# A nanobody against a bacterial flavin reductase

A leucine on a loop of the target, a bacterial flavin reductase family protein, offers a hydrophobic foothold in a site rich in arginines.

Target sequence: MQLDPKNELSEELRRTMRLWATGVTVVTTQFGQRRSGMTVSAFTSISLEPPRVLVLLQKESVTCRLIRKSRIFAVSILGEGQEAISRQFAGLTALPEGADRFNGVRFVSHSTGSPVLADALAWMDCRVLRVINAGTHYMISGEVLATGRKESRSRPLVYQNRKYWRLAHSEPEI

Starting nanobody sequence: QVQLVETGGGLVQPGGSLRLSCTASGFTFSSYVVTWYRQAPGKQRELVAVISESGDETNYTDSVRGRFTISRDNTKNMVYLQMNSLKPEDTAVYYCNVSESESWGQGTQVTVSS

Modelled complex:
């Protein structure tokens, strides 16, 4: 079976995107007694006023489907040393029978009831504004209703080239 | 609209090998973590193996580590489970799924018996 041109371009884009460094987030939601979360690197701030953010979620994920029902979500930005949490919410951990992805992970609620990871570097608690079909993903914009930051000196968890990285040193702004 | 198809199961003697295949209609696998599960009669579905979107990261439940190998070919939209040194306790219906999707295929029966 031969690779068609579309598949070849997709693989080239995959190789290109490996060079792009990102932070790591866990996007979570709650609907009734159901909760869900997934690791997301496709996150950005849209604006500060109004306070808006954007996440891109795979359409078929449980988290994406649950957010579309609940109309709420939280974004927890991970810090260095939280690689295991990132892998767990990416579905790469063998969990005990009956456990969900929150197994062994502390979380709290703020404004919406969405689970905020208690030890996250920073977090945003959001109400869904728009859900836009983007092919394999939905683009979900949110209004930030509450936000916070860890008081510690933790540095961000960084993802690049299919690896987790830690910041070594900072350079002054010029 | 997502439909998962598992194939490659069968009857095999202890010590034998089988290769399971997983494909999907309605979407492209290359954007998803894929997990193989199995369910023996009277038991809950359990994780067997998981593979990252690119295929460069894998994990296994302890009972199959070293005997089973999960792999993928994103150009063919396929995920595989190579099962070697099969034991009677591996007898189950095997399923593949993506990112904790609520949609399940019919599965493929693996029976290890002399």
């Amino acid at each position: 079976m031969q690779l068609d041109p579309k598949n070849e371009l997709s693989e080239e884009l995959r190789r290109t995107m490996r060079l792009w460094a990102t932070g790591v987030t866990v996007v979570t939601t709650q609907f009734g007694q159901r909760r869900s979360g997934m690791t997301v690197s496709a996150f950005t701030s849209i604006s500060l006023e109004p306070p808006r953010v954007l996440v891109l979620l795979q359409k078929e994920s449980v988290t994406c489907r649950l957010i579309r029902k609940s109309r709420i979500f939280a974004v927890s930005i991970l810090g260095e040393g939280q690689e295991a949490i990132s892998r767990q919410f990416a579905g790469l951990t063998a969990l005990p029978e009956g456990a969900d992805r929150f197994n062994g992970v502390r979380f709290v609620s703020h404004s919406t009831g969405s689970p905020v990871l208690a030890d996250a570097l920073a977090w945003m608690d959001c109400r869904v504004l728009r859900v836009i079909n983007a092919g394999t993903h939905y683009m979900i914009s949110g209004e930030v209703l509450a936000t916070g930051r860890k008081e510690s000196r933790s540095r961000p968890l960084v993802y690049q080239n299919r690896k987790y990285w830690r910041l070594a040193h900072s350079e002054p702004e010029i | 609209q997502v439909q998962l198809v598992e194939t490659g199961g069968g009857l095999v003697q202890p010590g034998g090998s089988l290769r399971l295949s997983c494909t999907a209609s309605g979407f492209t696998f290359s954007s998803y973590v894929v997990t193989w599960y199995r369910q023996a009669p009277g038991k809950q579905r359990e994780l067997v193996a998981v593979i990252s979107e690119s295929g460069d990261e894998t994990n296994y439940t302890d009972s199959v580590r070293g005997r089973f190998t999960i792999s993928r070919d994103n150009t063919k939209n396929m995920v595989y489970l190579q099962m070697n040194s099969l034991k009677p306790e591996d007898t189950a219906v095997y399923y593949c799924n993506v990112s904790e999707s609520e949609s399940w295929g019919q599965g493929t029966q693996v029976t290890v018996s002399s």

Structures and binding changes here are all computed predictions, not measurements. Numbering runs sequentially along each chain, without an antibody scheme. That leucine is target L92, initially contacted by binder V33, V50 and N59. Each mutant is built on and compared with the working design, the best so far.

## CDR1 and CDR2

The first mutant changes I to R at position 51 and E to P at position 57, both in CDR2. Binder I51 grazes target L92, while binder E57 packs and forms a salt bridge with target R87. Once these mutations are introduced, the nanobody becomes a weaker predicted binder, with no reliable placement. Losing an acid and adding a base may both be unwelcome near arginines. The starting design stays.

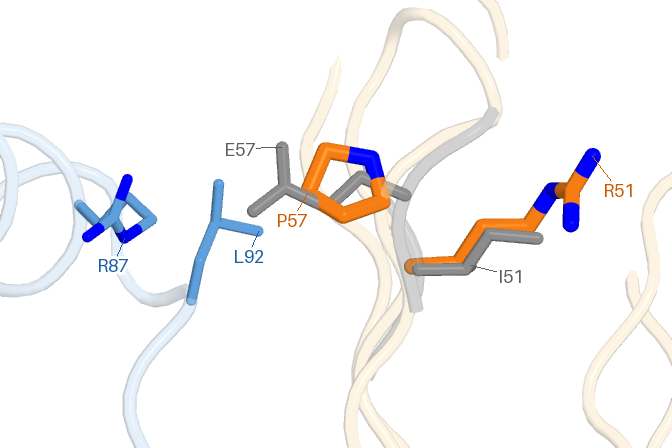
I to R at position 51 and E to P at position 57 near target R87 and L92, with old side chains gray, new ones orange and target residues blue. Here and below, any dashes link polar atoms that lie close in one sampled model; only those that persist from model to model count as bonds in the text.

Next comes Y to M at position 32 in CDR1, where the tyrosine rests against target Q58 and E60. Predicted binding is roughly preserved. Methionine only brushes those residues, so close packing here seems dispensable at this stage. The working design keeps tyrosine.

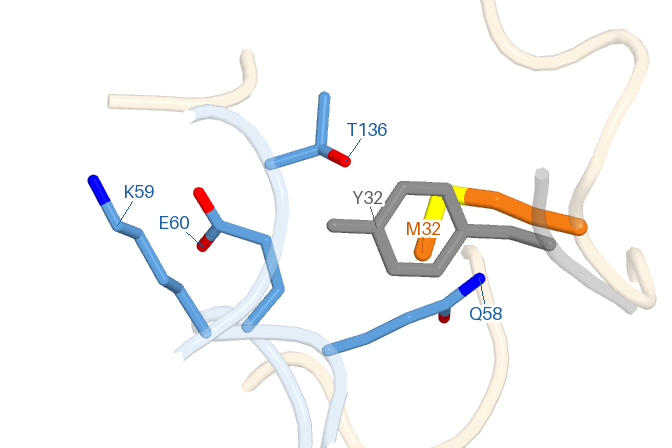
Y to M at position 32, beside target Q58 and E60.

S to I at position 31 is paired with E to D at position 53. Binder S31 hydrogen-bonds through its backbone to target Q58, and binder E53 has no lasting contact. This sequence is predicted to bind far more tightly and becomes the working design. Isoleucine keeps the backbone bond and packs against target T136, while aspartate just reaches target R14. Binder E57 loses its packing on target R87. The added nonpolar contact may help, but the two mutations share the credit.

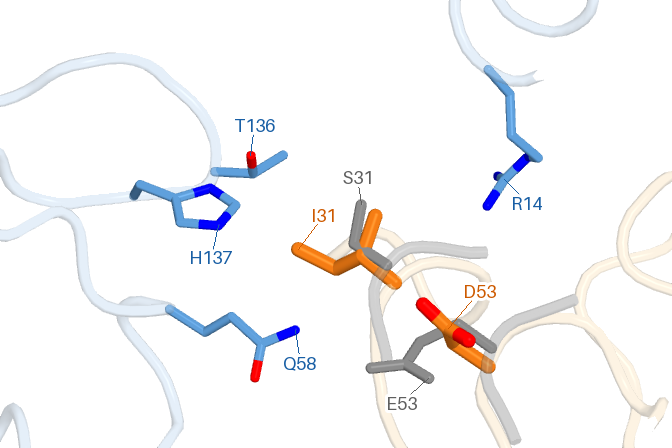
S to I at position 31 and E to D at position 53, with target R14, Q58 and T136.

The next mutant combines I to S at position 31 with S to P at position 99 in CDR3. Binder I31 contacts target Q58 and T136, and binder S99 lies against target S61. With these mutations, the nanobody becomes a far weaker predicted binder, lacking a dependable pose, and is set aside. The starting design docks with serine at 31, so suspicion falls partly on proline, which restricts the backbone.

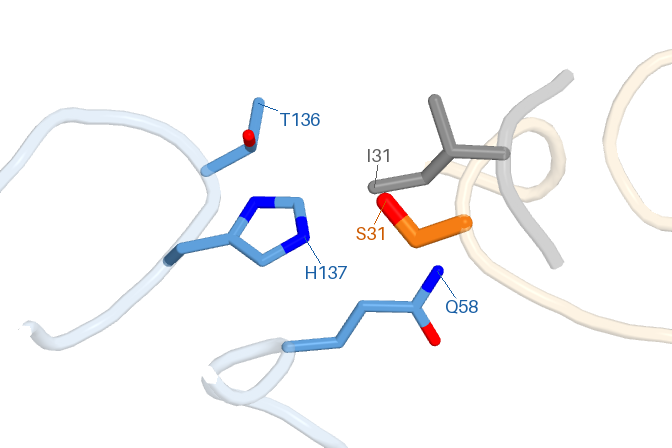
I to S at position 31, near target Q58, T136 and H137.

I to A at position 31 comes with S to R at position 54. The isoleucine touches target Q58 and T136, and the serine hydrogen-bonds to target R162. Modelled binding is severely impaired, and no clear pose emerges. Alanine probably gives up packing, while arginine would bring positive charge toward target R14 and R162. Neither is kept.

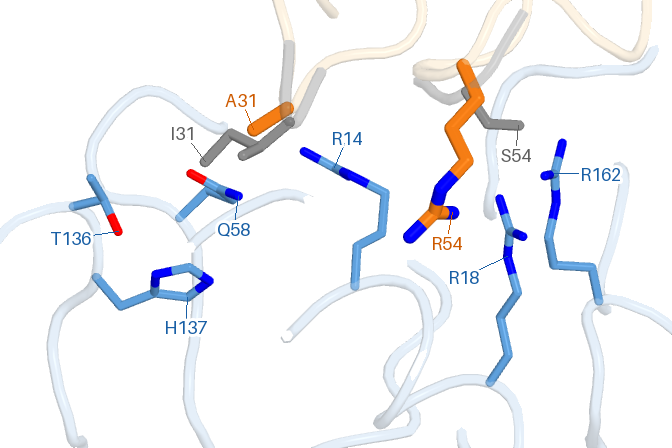
I to A at position 31 and S to R at position 54, with target R14, T136 and R162.

## CDR3 and supporting positions

I to W at position 51 accompanies V to Y at position 98. Binder I51 and V98 only skim target L92 and E60, respectively. The sequence is expected to bind far more loosely, has no convincing placement and is dropped. These positions flank the loops, where large rings might disturb the nanobody's own packing.

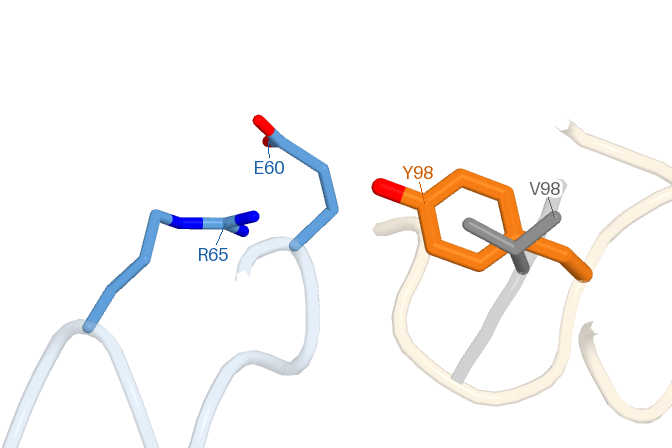
V to Y at position 98, near target E60 and R65.

E to F at position 100 joins S to G at position 101. Binder E100 packs against target V62 and R101, forming a salt bridge with the latter. Binder S101 lightly touches target E60, V62 and R65. Once the pair is introduced, the nanobody becomes a much weaker predicted binder without a settled pose. Replacing the acid with a ring is a plausible cause, though this mutant cannot separate the mutations. The working design stands.

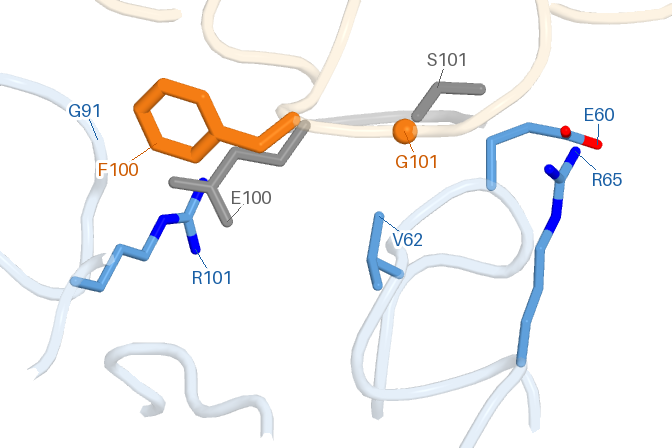
E to F at position 100 and S to G at position 101, with target V62, R65 and R101.

S to G at position 101 returns with V to I at position 34 in CDR1. The serine skims target E60, V62 and R65, and the valine makes no steady target contact. Predicted binding is improved, and both mutations carry forward. Isoleucine also stays off the target, and glycine merely grazes target V62, so contacts do not explain the gain. Glycine's acceptance here does point toward phenylalanine as the previous mutant's problem.

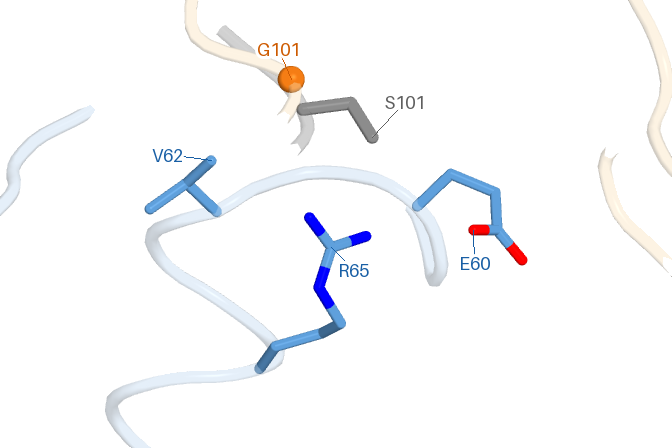
S to G at position 101, near target E60, V62 and R65.

E to I at position 102 replaces a glutamate that forms a salt bridge with target R34 and packs against target V62. This sequence is predicted to bind more tightly and becomes the working design. Isoleucine nestles against target E60, S61, V62 and R65, while binder E100 gains a hydrogen bond to target S36 and packing on target V62. Broader packing, and perhaps removing an acid near target E60, appears to outweigh the lost salt bridge.

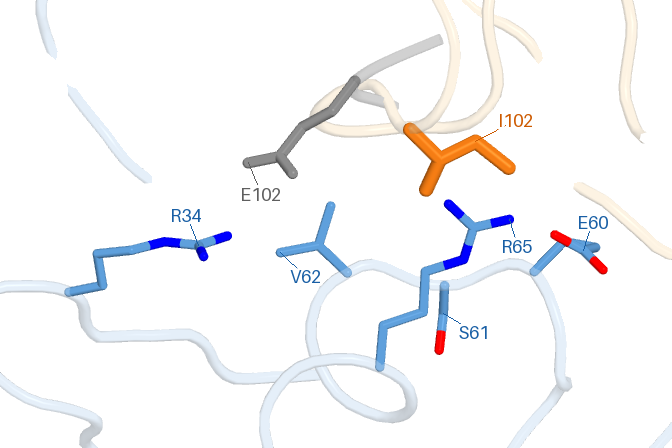
E to I at position 102, with target R34, E60, V62 and R65.

## Around target Q58, R162 and L92

Y to W at position 32 replaces a ring that packs against target Q58 and E60 and now hydrogen-bonds to the latter's backbone. With tryptophan, the nanobody becomes a far weaker predicted binder, so tyrosine stays. The larger ring adds contact with target S61, and binder S30 gains a backbone bond to target R14, but the bond to target E60 disappears. Binder F27 also leaves target E60, and binder I102 leaves target S61 and V62, suggesting that the bulk displaces neighbouring contacts.

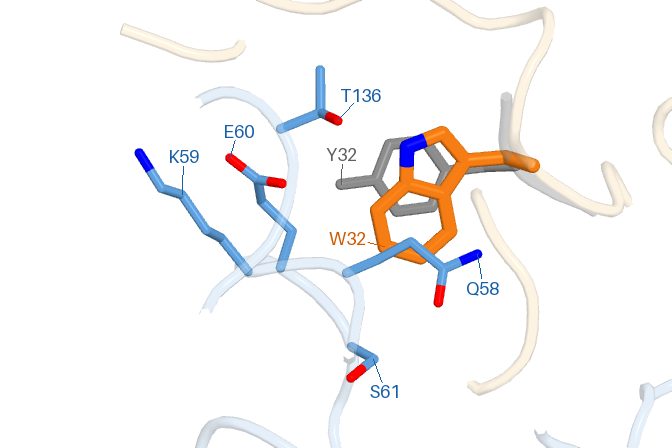
Y to W at position 32, beside target Q58, E60 and S61.

S to M at position 54 changes a serine that now only brushes target R162. Computed binding is improved, and methionine enters the working design. It packs against target R14 and R162, while binder S30 gains a hydrogen bond to target R14 and binder I31 packs against target Q58. A long, neutral side chain can probably lie along the arginines' hydrocarbon stems without the repulsion another arginine would bring.

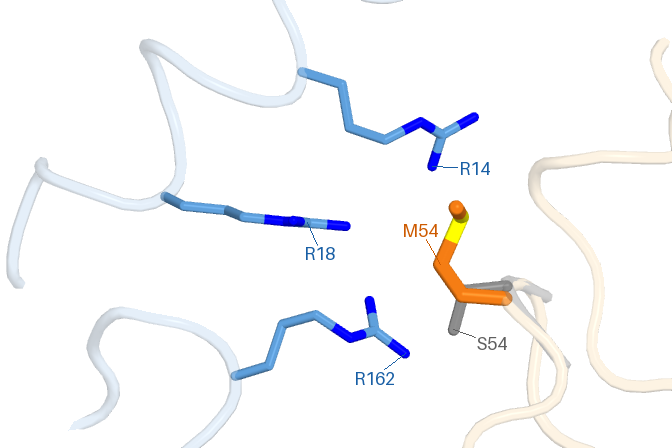
S to M at position 54, with target R14, R18 and R162.

N to T at position 59 alters a binder residue that hydrogen-bonds to the backbone of target L92. The sequence is predicted to bind more loosely and is not retained. Threonine keeps that bond and adds packing on target T93 and A94. Elsewhere, binder S30 loses its hydrogen bond and D53 its salt bridge to target R14, and binder I31 loses packing on target Q58. The local gain may shift the whole nanobody unfavorably.

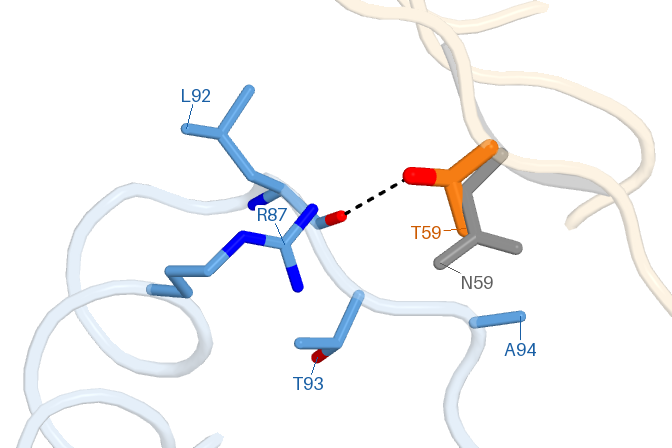
N to T at position 59, beside target L92, T93 and A94.

V to M at position 33 comes with G to L at position 101. Binder V33 rests on target L92, and binder G101 grazes target V62. Once both are introduced, the nanobody becomes a far weaker predicted binder with no trustworthy pose. Either larger side chain could crowd the interface, and neither is kept.

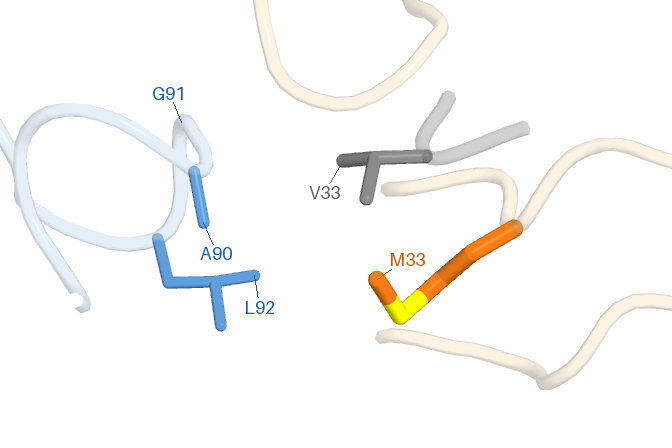
V to M at position 33, near target A90, G91 and L92.

## Across the three loops

V to P at position 98 replaces a valine in slight contact with target E60. Predicted binding is impaired, so valine remains. Proline makes no lasting target contact. So small a contact change explains little, and the cost may lie in the backbone at the base of CDR3.

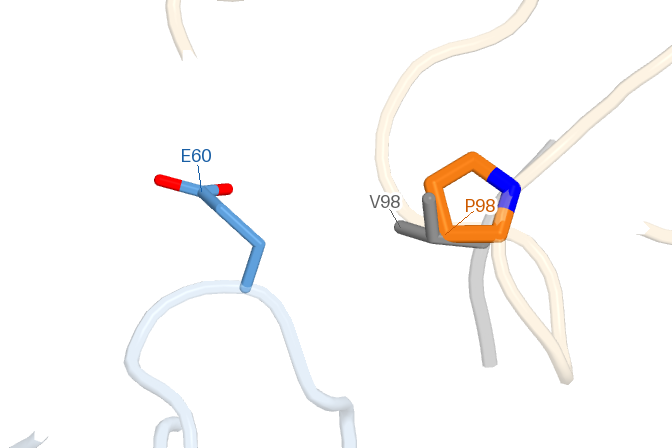
V to P at position 98, near target E60.

S to L at position 52 is combined with N to K at position 59. Binder S52 skims target L92 and R162, and binder N59 bonds to the backbone of target L92. The sequence is expected to bind far more loosely, cannot be placed reliably and is discarded. Leucine may be too bulky, or lysine may be repelled by target R87.

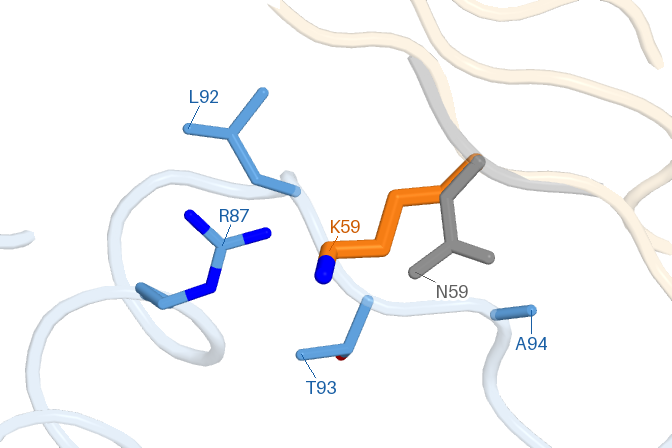
N to K at position 59, overlaid on the working design's pose, with target R87, L92, T93 and A94.

S to E at position 99 accompanies E to R at position 100. Binder S99 brushes target V62 and R101, while binder E100 packs against both. With this pair, the nanobody becomes a weaker predicted binder, and the working design stands. The new glutamate packs and forms a salt bridge with target R101, and binder G101 gains a backbone bond to target R65. However, the new arginine holds no steady contact, and binder I102 loses packing on target V62 and R65. The salt bridge apparently cannot compensate.

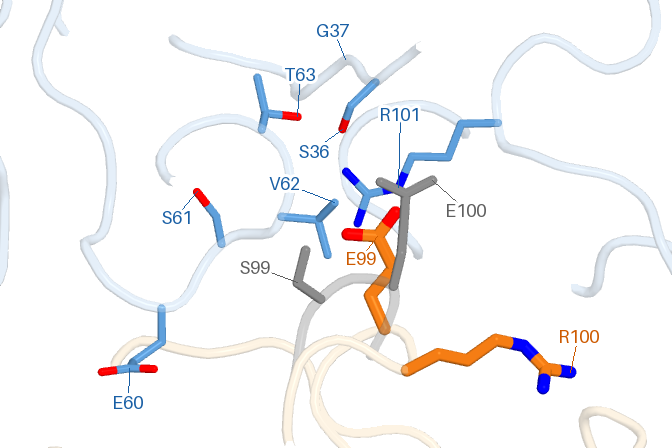
S to E at position 99 and E to R at position 100, with target V62 and R101.

Y to Q at position 32 removes the ring that packs on target Q58 and E60 and bonds to the latter's backbone. Modelled binding is severely impaired, and tyrosine stays. Glutamine only grazes these residues, and binder T28, I31 and I102 lose packing on target T136, Q58 and E60, respectively. Tyrosine seems to brace its neighbours.

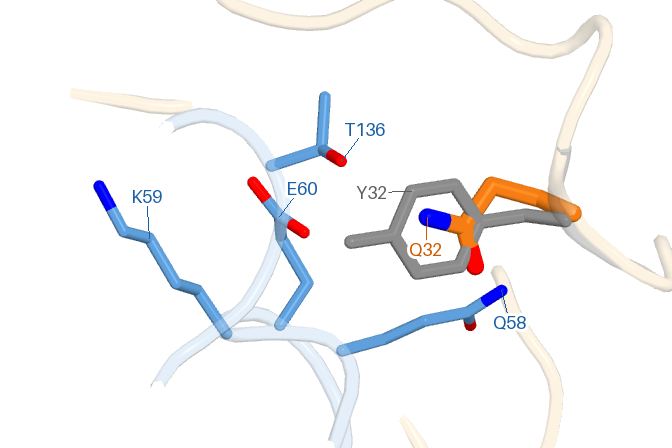
Y to Q at position 32, beside target Q58, E60 and T136.

Y to D at position 32 replaces the same tyrosine, with its contacts to target Q58 and E60. This sequence is predicted to bind far more loosely and is not adopted. Aspartate scarcely reaches target Q58 and may be repelled by target E60. Binder I31 loses its bond and packing with target Q58, and binder S30 its bond to target R14. Methionine's earlier tolerance may reflect its nonpolar character, or a design in which tyrosine had not yet formed its hydrogen bond.

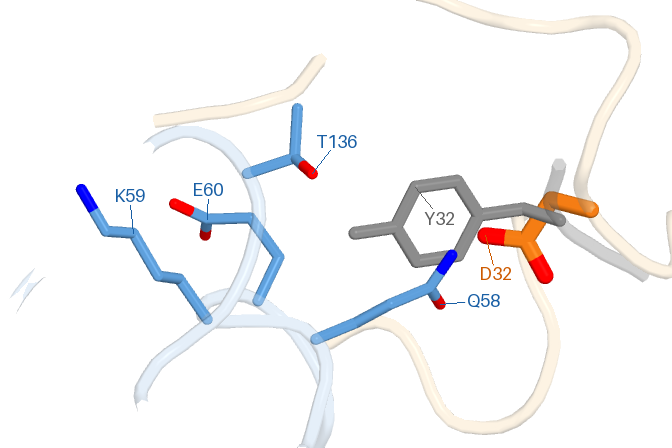
Y to D at position 32, beside target Q58 and E60.

## What this target wants

The best design is the mutant that introduces M54. It also carries I31, I34, D53, G101 and I102, has a confidently modelled interface, and is predicted to bind far better than the start.

Final sequence: QVQLVETGGGLVQPGGSLRLSCTASGFTFSIYVITWYRQAPGKQRELVAVISDMGDETNYTDSVRGRFTISRDNTKNMVYLQMNSLKPEDTAVYYCNVSEGISWGQGTQVTVSS

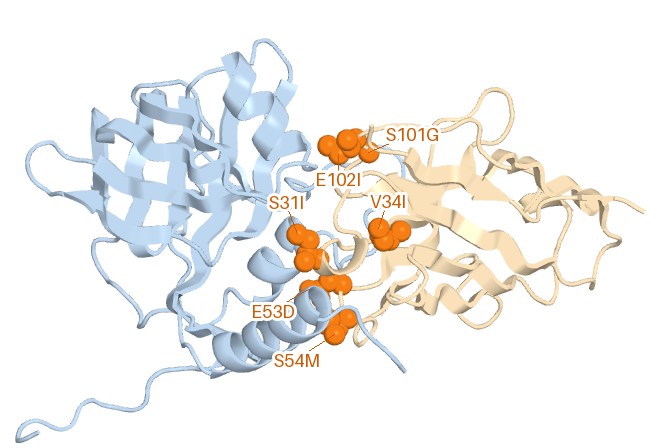
The whole final complex, with the target pale blue, the binder pale orange and side chains that differ from the start as orange spheres.

The predictions favor nonpolar packing surrounded by acids that meet the target's arginines. In CDR1, they favor binder I31 against target Q58 and T136, and binder Y32 for its fit and hydrogen bond at target E60. In CDR2, neutral M54 lies along target R14 and R162, binder D53 pairs with those arginines, and binder D56 and E57 pair with target R162 and R87, respectively. Binder V33, V50 and N59 hold target L92. In CDR3, the favored combination is E100 against target V62 and R101, a small residue at 101, and hydrophobic I102 against target E60, V62 and R65.

The predictions disfavor tryptophan, glutamine or aspartate at binder position 32, threonine at 59 and proline at 98. Paired mutations also suggest, less certainly, avoiding added positive charge, further prolines, and extra bulk at 33, 51, 52, 98 or 101. A new local contact tends not to pay when it costs established contacts elsewhere.